Client: The target is ATP synthase subunit delta from Fructilactobacillus: MSLSKLDVAKNYSKALYEALENENSIDKGKADLDAIKIVFDNDPELAAALNGVSLDTQQKETLLNPLIDGATSEYVRNLINMLFDYGRISDLVAVIDEFDKLYNQKNGIVKAEAVTAVPLDEDEKSKLAQSLGKRINAKKVELSTKINPDIIGGVILKSSDVVYDGSIRTKIEQVKRLLLK

The starting minibinder is: DSVLIMALEIRIKFAKALFKFYAEELEKDGGDKDGDKEELKEMLKAFKKKIKELEKELKELKEEQ

Predicted structure:
């Protein structure tokens, strides 16, 4: 991603957040952006069609109608139209990602990944999220899970800037270092 | 979950729009190029299958609410 693409995404996401905040409609706009993000994440052919050369401009406008009609926020609809008109529709997902970062920052939400050797049930996920939230002073932790049997046991918690490795693999490596002295 | 229902509805409309565009492209090419037409037919088949799967998923999700 070029520096100018990231700068565009930061500027549009900030402007969108401020507009939604002024209208007390941040949650409405967030829901619209979440739905749009799910569409692009699950249907890569949509991005390919919008960014490619197979469809003419009018066909691409018609393809955008489901996004625009689906959005409940006027400001989200305006963003989509503006990005398309400026030839920047390829920046839409980056704008959503930057909006999510700003949203999470302002609401004290931390996204984290728990890597475990075996699946966690929902109670275990909840306890882990609560424990991490207390440690990092977050209002809410949104926890996703990943299974990696190679850690043997325990849990590795990853957030954007920090890794907490409480795995049995790491504890074994620490004991090995002590024994090899 | 209203976000998941909204996303499914949008995805179905997209798949239908793309299906329509590529179906129209298949009809326009009066001079057949075997590779181009076969690729379009494969894409149309894939979109038709995807639409059916998404409509089933949407129906099931709405019934859970």
């Amino acid at each position: 991603m070029s520096l100018s693409k990231l700068d565009v995404a930061k500027n549009y996401s900030k402007a969108l957040y401020e507009a939604l905040e002024n209208e007390n409609s941040i949650d409405k706009g967030k829901a619209d952006l979440d739905a749009i993000k799910i569409v692009f994440d699950n249907d890569p052919e949509l991005a390919a069609a919008l960014n490619g050369v197979s469809l003419d401009t009018q066909q691409k406008e018609t393809l955008l109608n489901p996004l625009i009609d689906g959005a409940t926020s006027e400001y989200v609809r305006n963003l989509i139209n503006m990005l398309f008109d400026y030839g920047r529709i390829s920046d839409l997902v980056a704008v959503i990602d930057e909006f999510d970062k700003l949203y999470n920052q302002k609401n004290g939400i931390v996204k984290a990944e728990a890597v475990t050797a075996v699946p966690l049930d929902e109670d275990e996920k909840s306890k882990l999220a609560q424990s991490l939230g207390k440690r990092i002073n977050a209002k809410k932790v949104e926890l996703s899970t990943k299974i990696n049997p190679d850690i043997i046991g325990g849990v590795i918690l990853k957030s954007s800037d920090v890794v907490y490795d409480g795995s049995i693999r790491t504890k074994i490596e620490q004991v090995k270092r002590l024994l090899l002295k | 979950d209203s976000v998941l229902i909204m996303a499914l509805e949008i995805r179905i409309k997209f798949a239908k729009a793309l299906f329509k565009f590529y179906a129209e492209e298949l009809e326009k090419d009066g001079g057949d190029k075997d590779g181009d037409k076969e690729e379009l037919k494969e894409m149309l088949k894939a979109f038709k299958k995807k639409i059916k799967e998404l409509e089933k998923e949407l129906k099931e999700l709405k019934e859970e609410q």

Consultant: All the structures and binding outcomes here are computed predictions, and none has been measured.

Client: If the binder's F21L change is made, does binding suffer?

Consultant: No, predicted binding improves, so this becomes the incumbent, our best design so far. On the binder's first helix, F21 lies against the target's L55, Q59, T62 and L63. Leucine keeps only Q59 and L63, while the binder's I10 gains the target's L67. The helix may settle differently, but the contacts don't clearly explain the gain.

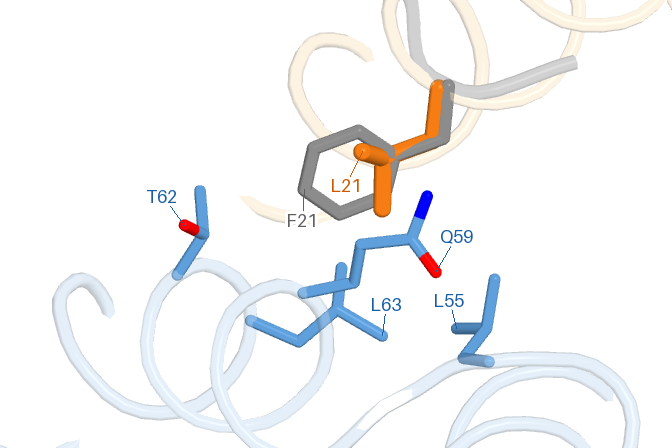
F21L beside target L55, Q59, T62 and L63, with the old side chain gray, the new one orange and target residues blue. Each close-up shows one of several predicted models, with close polar atoms joined by dashes; the text follows the consensus of the predictions, so the two can differ.

Client: Would R11E, K13A and L21I together strengthen the grip?

Consultant: No, the modelled grip is far weaker, and the incumbent stays. The binder's R11 forms a salt bridge with the target's D43. Glutamate hydrogen-bonds to neighboring N42 but puts negative charge beside D43. A13 still touches the target's P66, and I21 adds L55, while binder I10 loses L67 and binder F47 loses E45. Charge repulsion is a likely culprit, though this round doesn't isolate it.

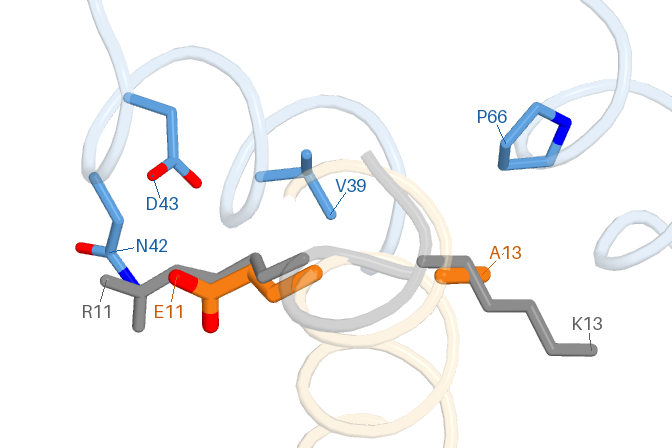
R11E and K13A with target V39, N42, D43 and P66.

Client: Would you expect I10F to loosen the hold?

Consultant: Yes, it is predicted to loosen, so we keep isoleucine. The binder's I10 sits against the target's V39, P66, L67 and G70. Phenylalanine reaches A35 and I36 but gives up P66. An aromatic ring seems chemically suited to this nonpolar patch, so the trouble may be its fit among the surrounding side chains.

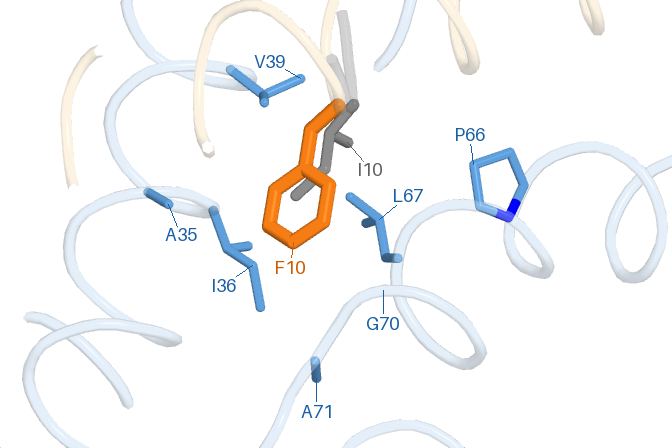
I10F among target A35, I36, V39, P66, L67, G70 and A71.

Client: How does the R11M variant bind compared with the incumbent?

Consultant: Far more weakly in the prediction, and it is dropped. Arginine rests on the target's V39 and N42 and pairs with D43. Uncharged methionine cannot form that salt bridge, and the binder adopts a different pose, with M11 against P66. I infer that R11 helps fix the binder's placement.

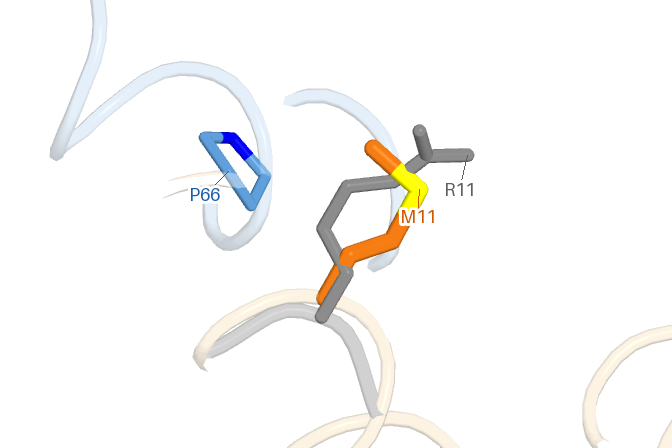
R11M near target P66, with the old binder laid onto the new pose.

Client: Is the E25Q variant a stronger binder?

Consultant: No, it is predicted to be about equivalent, and the incumbent stands. Position 25 is on the binder's first helix, but neither glutamate nor glutamine makes lasting contact with the target, which probably explains why removing the charge matters little.

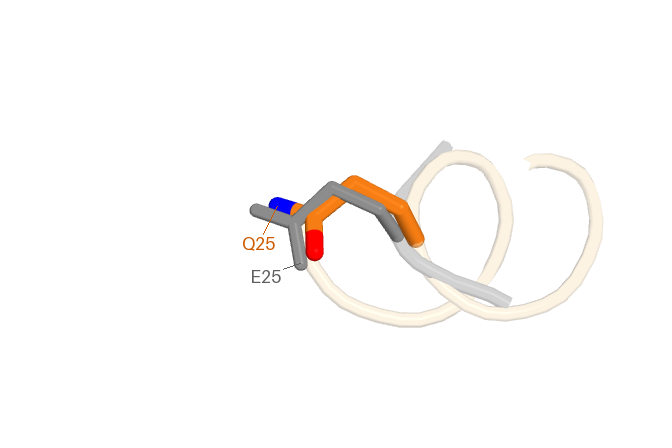
E25Q, with no target residue close enough to draw.

Client: Is F14H an upgrade?

Consultant: No, more of a sidegrade by the predictions, so F14 stays. Here the binder's phenylalanine touches the target's L46 and L63, whereas histidine keeps only L46. A smaller, more polar ring seems tolerable beside these leucines, without offering any advantage.

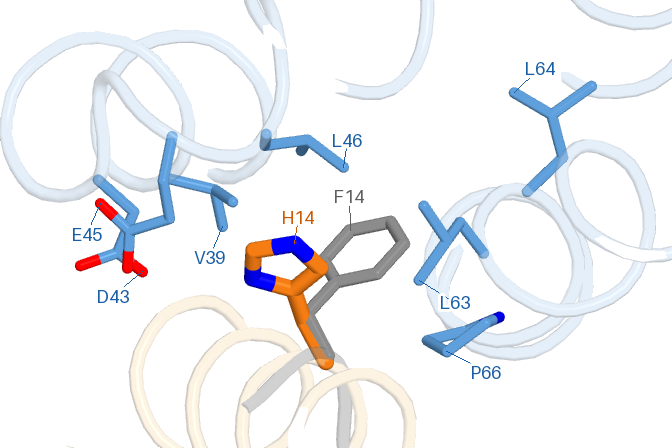
F14H amid target V39, D43, E45, L46, L63, L64 and P66.

Client: If we make A15L, does binding suffer?

Consultant: No, computed binding improves, giving a new incumbent with L21 and L15. The binder's A15 has no stable target contact, but leucine reaches E45 and L46. Its neighbors engage further too: binder F14 gains the target's F40, and binder L18 gains L46 and A49. The longer nonpolar side chain probably fills unused space and extends the hydrophobic interface.

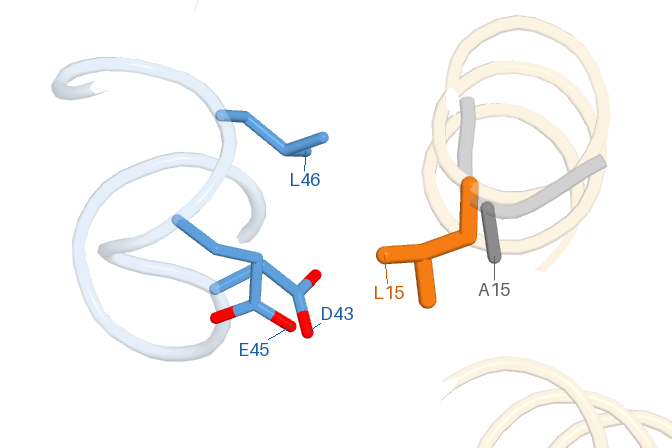
A15L next to target D43, E45 and L46.

Client: With L15 in place, would I10F strengthen the grip?

Consultant: No, the predicted grip weakens again, and the incumbent is unchanged. The ring keeps isoleucine's contacts with the target's V39, L67 and G70 and adds A35 and I36, but the binder's L15 loses L46. Extra bulk here may disturb packing farther along the helix.

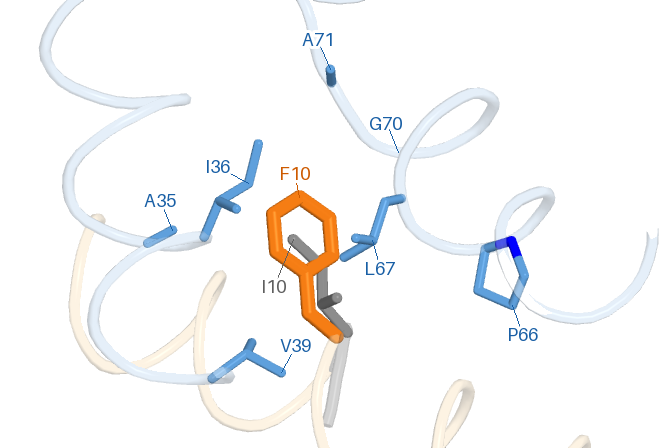
I10F with target A35, I36, V39, P66, L67, G70 and A71.

Client: Would you expect V3R to loosen the hold?

Consultant: Yes, the modelled hold loosens, so valine stays. Near the start of the binder's first helix, V3 nestles against the target's A31, D34 and A35. Arginine forms a salt bridge with D34 and keeps A31, but loses A35. An ion pair at the edge of the interface may not repay the loss of compact nonpolar packing.

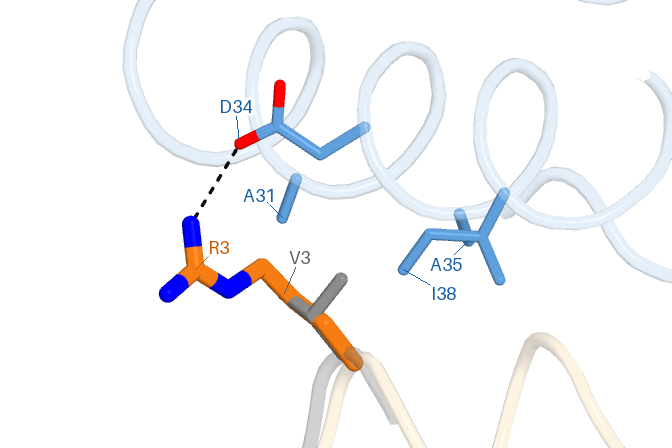
V3R beside target A31, D34, A35 and I38.

Client: How does a variant with I10F, F14M and L21F compare with the incumbent?

Consultant: It is predicted to bind more tightly, and all three changes carry forward. The binder's F10 adds the target's A35, I36 and P66 to isoleucine's contacts. M14 gives up V39 and F40 but keeps L46, L63, P66 and L67. F21 adds T62 to L55 and Q59. Since I10F alone fares worse, flexible methionine one helical turn away may make room for the ring, but no single change can take the credit.

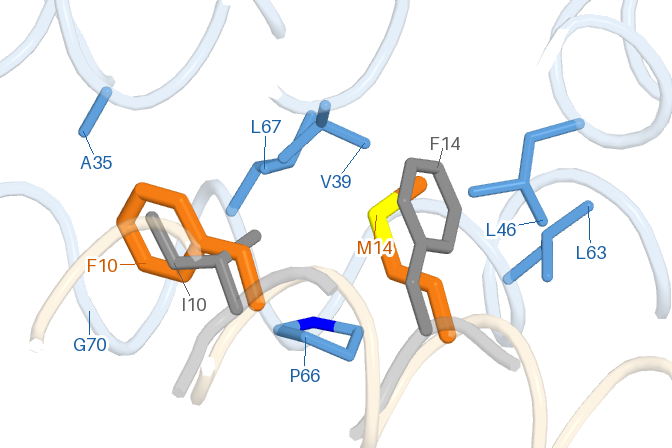
F14M and I10F against target A35, V39, L46, L63, P66, L67 and G70.

Client: Is the M6D variant a stronger binder?

Consultant: No, it is predicted to be far weaker and is set aside. The binder's M6 lies on the target's A35. With aspartate, no reliable bound arrangement emerges, so there are no new contacts to read. A negative charge near the target's D32 is a plausible cause.

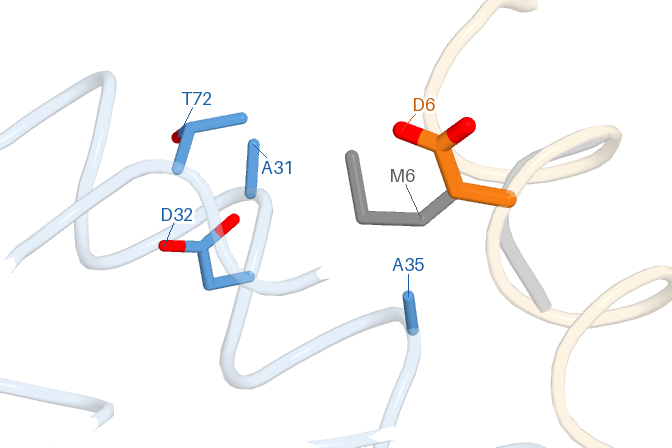
M6D near target A31, D32, A35 and T72, with the variant laid onto the earlier design's pose.

Client: Is D34T in the binder an upgrade?

Consultant: No, it is a predicted sidegrade, and we keep the incumbent. This position is on the binder's second helix, where neither aspartate nor threonine consistently touches the target, so the interface presumably feels little of it.

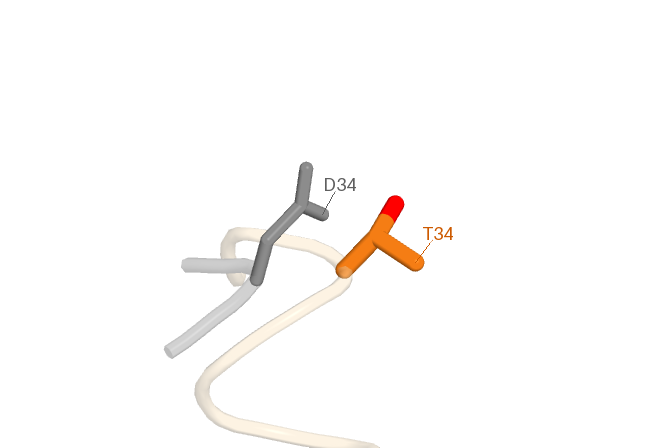
The binder's D34T, with no target residue near enough to draw.

Client: If M6Q is made, does binding suffer?

Consultant: No, predicted binding holds steady, and M6 stays. Glutamine preserves the contact with the target's A35 and hydrogen-bonds to D32 and the backbone of G70. Those bonds may just offset the cost of shielding a polar group from water. It suggests that aspartate's problem is its charge or shortness, more than polarity itself.

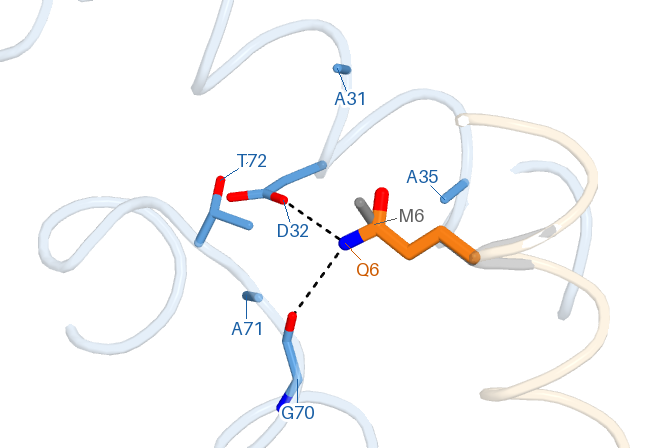
M6Q among target A31, D32, A35, G70, A71 and T72.

Client: Would F21L strengthen the current incumbent's grip?

Consultant: No, computed binding stays roughly where it is, so F21 remains. Leucine keeps the target's L55 and Q59 and loses T62. Its earlier benefit evidently depends on the rest of the binder. This also suggests that L21F contributes little to the gain from the combined changes.

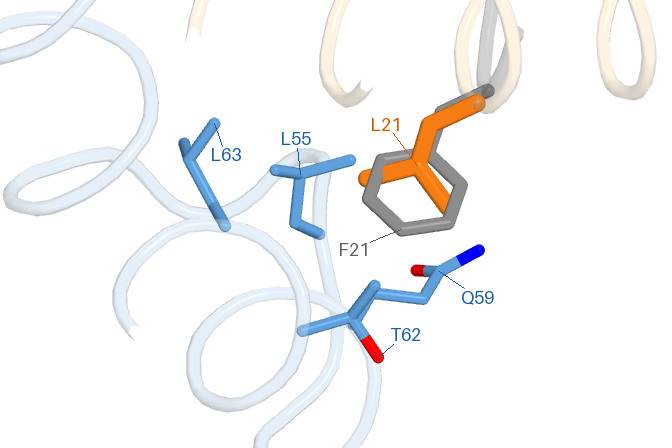
F21L beside target L55, Q59, T62 and L63.

Client: Would you expect A7Q to loosen the hold?

Consultant: Yes, the predicted hold is far looser, and the change is rejected. The binder's A7 sits against the target's A35 and I38. Glutamine touches the same residues, but binder L18 loses the target's L63. A longer, polar side chain in this nonpolar spot may prop the helix away from the surface.

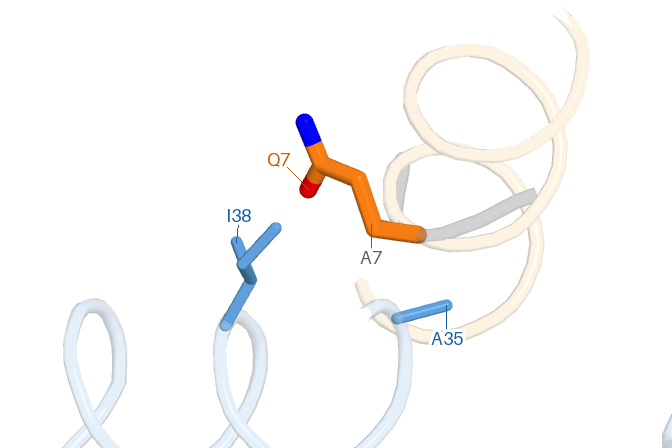
A7Q against target A35 and I38.

Client: Which design is best overall?

Consultant: The one carrying I10F, F14M and A15L, with position 21 back to its original phenylalanine. It is predicted to bind far better than the start, with a confidently modelled interface: DSVLIMALEFRIKMLKALFKFYAEELEKDGGDKDGDKEELKEMLKAFKKKIKELEKELKELKEEQ

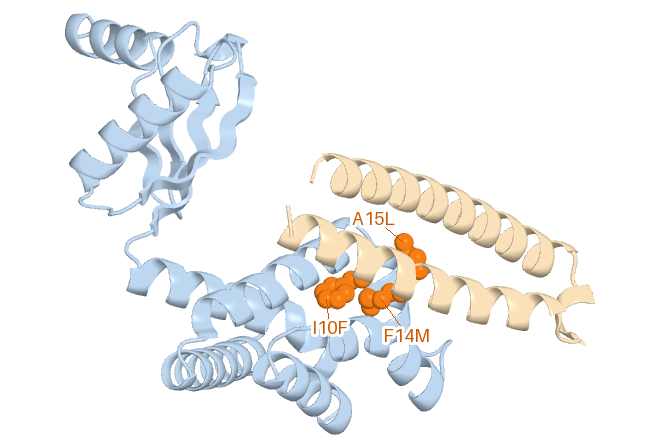
The final complex, with the target pale blue, the binder pale orange and side chains that differ from the start as orange spheres.

Client: What does this target want from a binder?

Consultant: The predictions favor a helix with a largely nonpolar face. Binder positions 10, 14, 15 and 18 cover the patch around the target's V39, L46, L63, P66 and L67. Leucine is favored over alanine at 15, while phenylalanine at 10 succeeds only in the combination that includes M14. Position 21 accepts leucine or phenylalanine.

They also favor compact V3 and A7 against the target's A35, methionine or glutamine at 6, and arginine at 11 to pair with the target's D43. From the second helix, binder F47 touches the target's E45, and K50 pairs with D43 and E45, though neither is varied here.

The changes to avoid are arginine at 3, aspartate at 6, glutamine at 7, replacing R11, and phenylalanine at 10 without accompanying changes. Across these predictions, added contacts or salt bridges appear to help only when the whole helix still fits.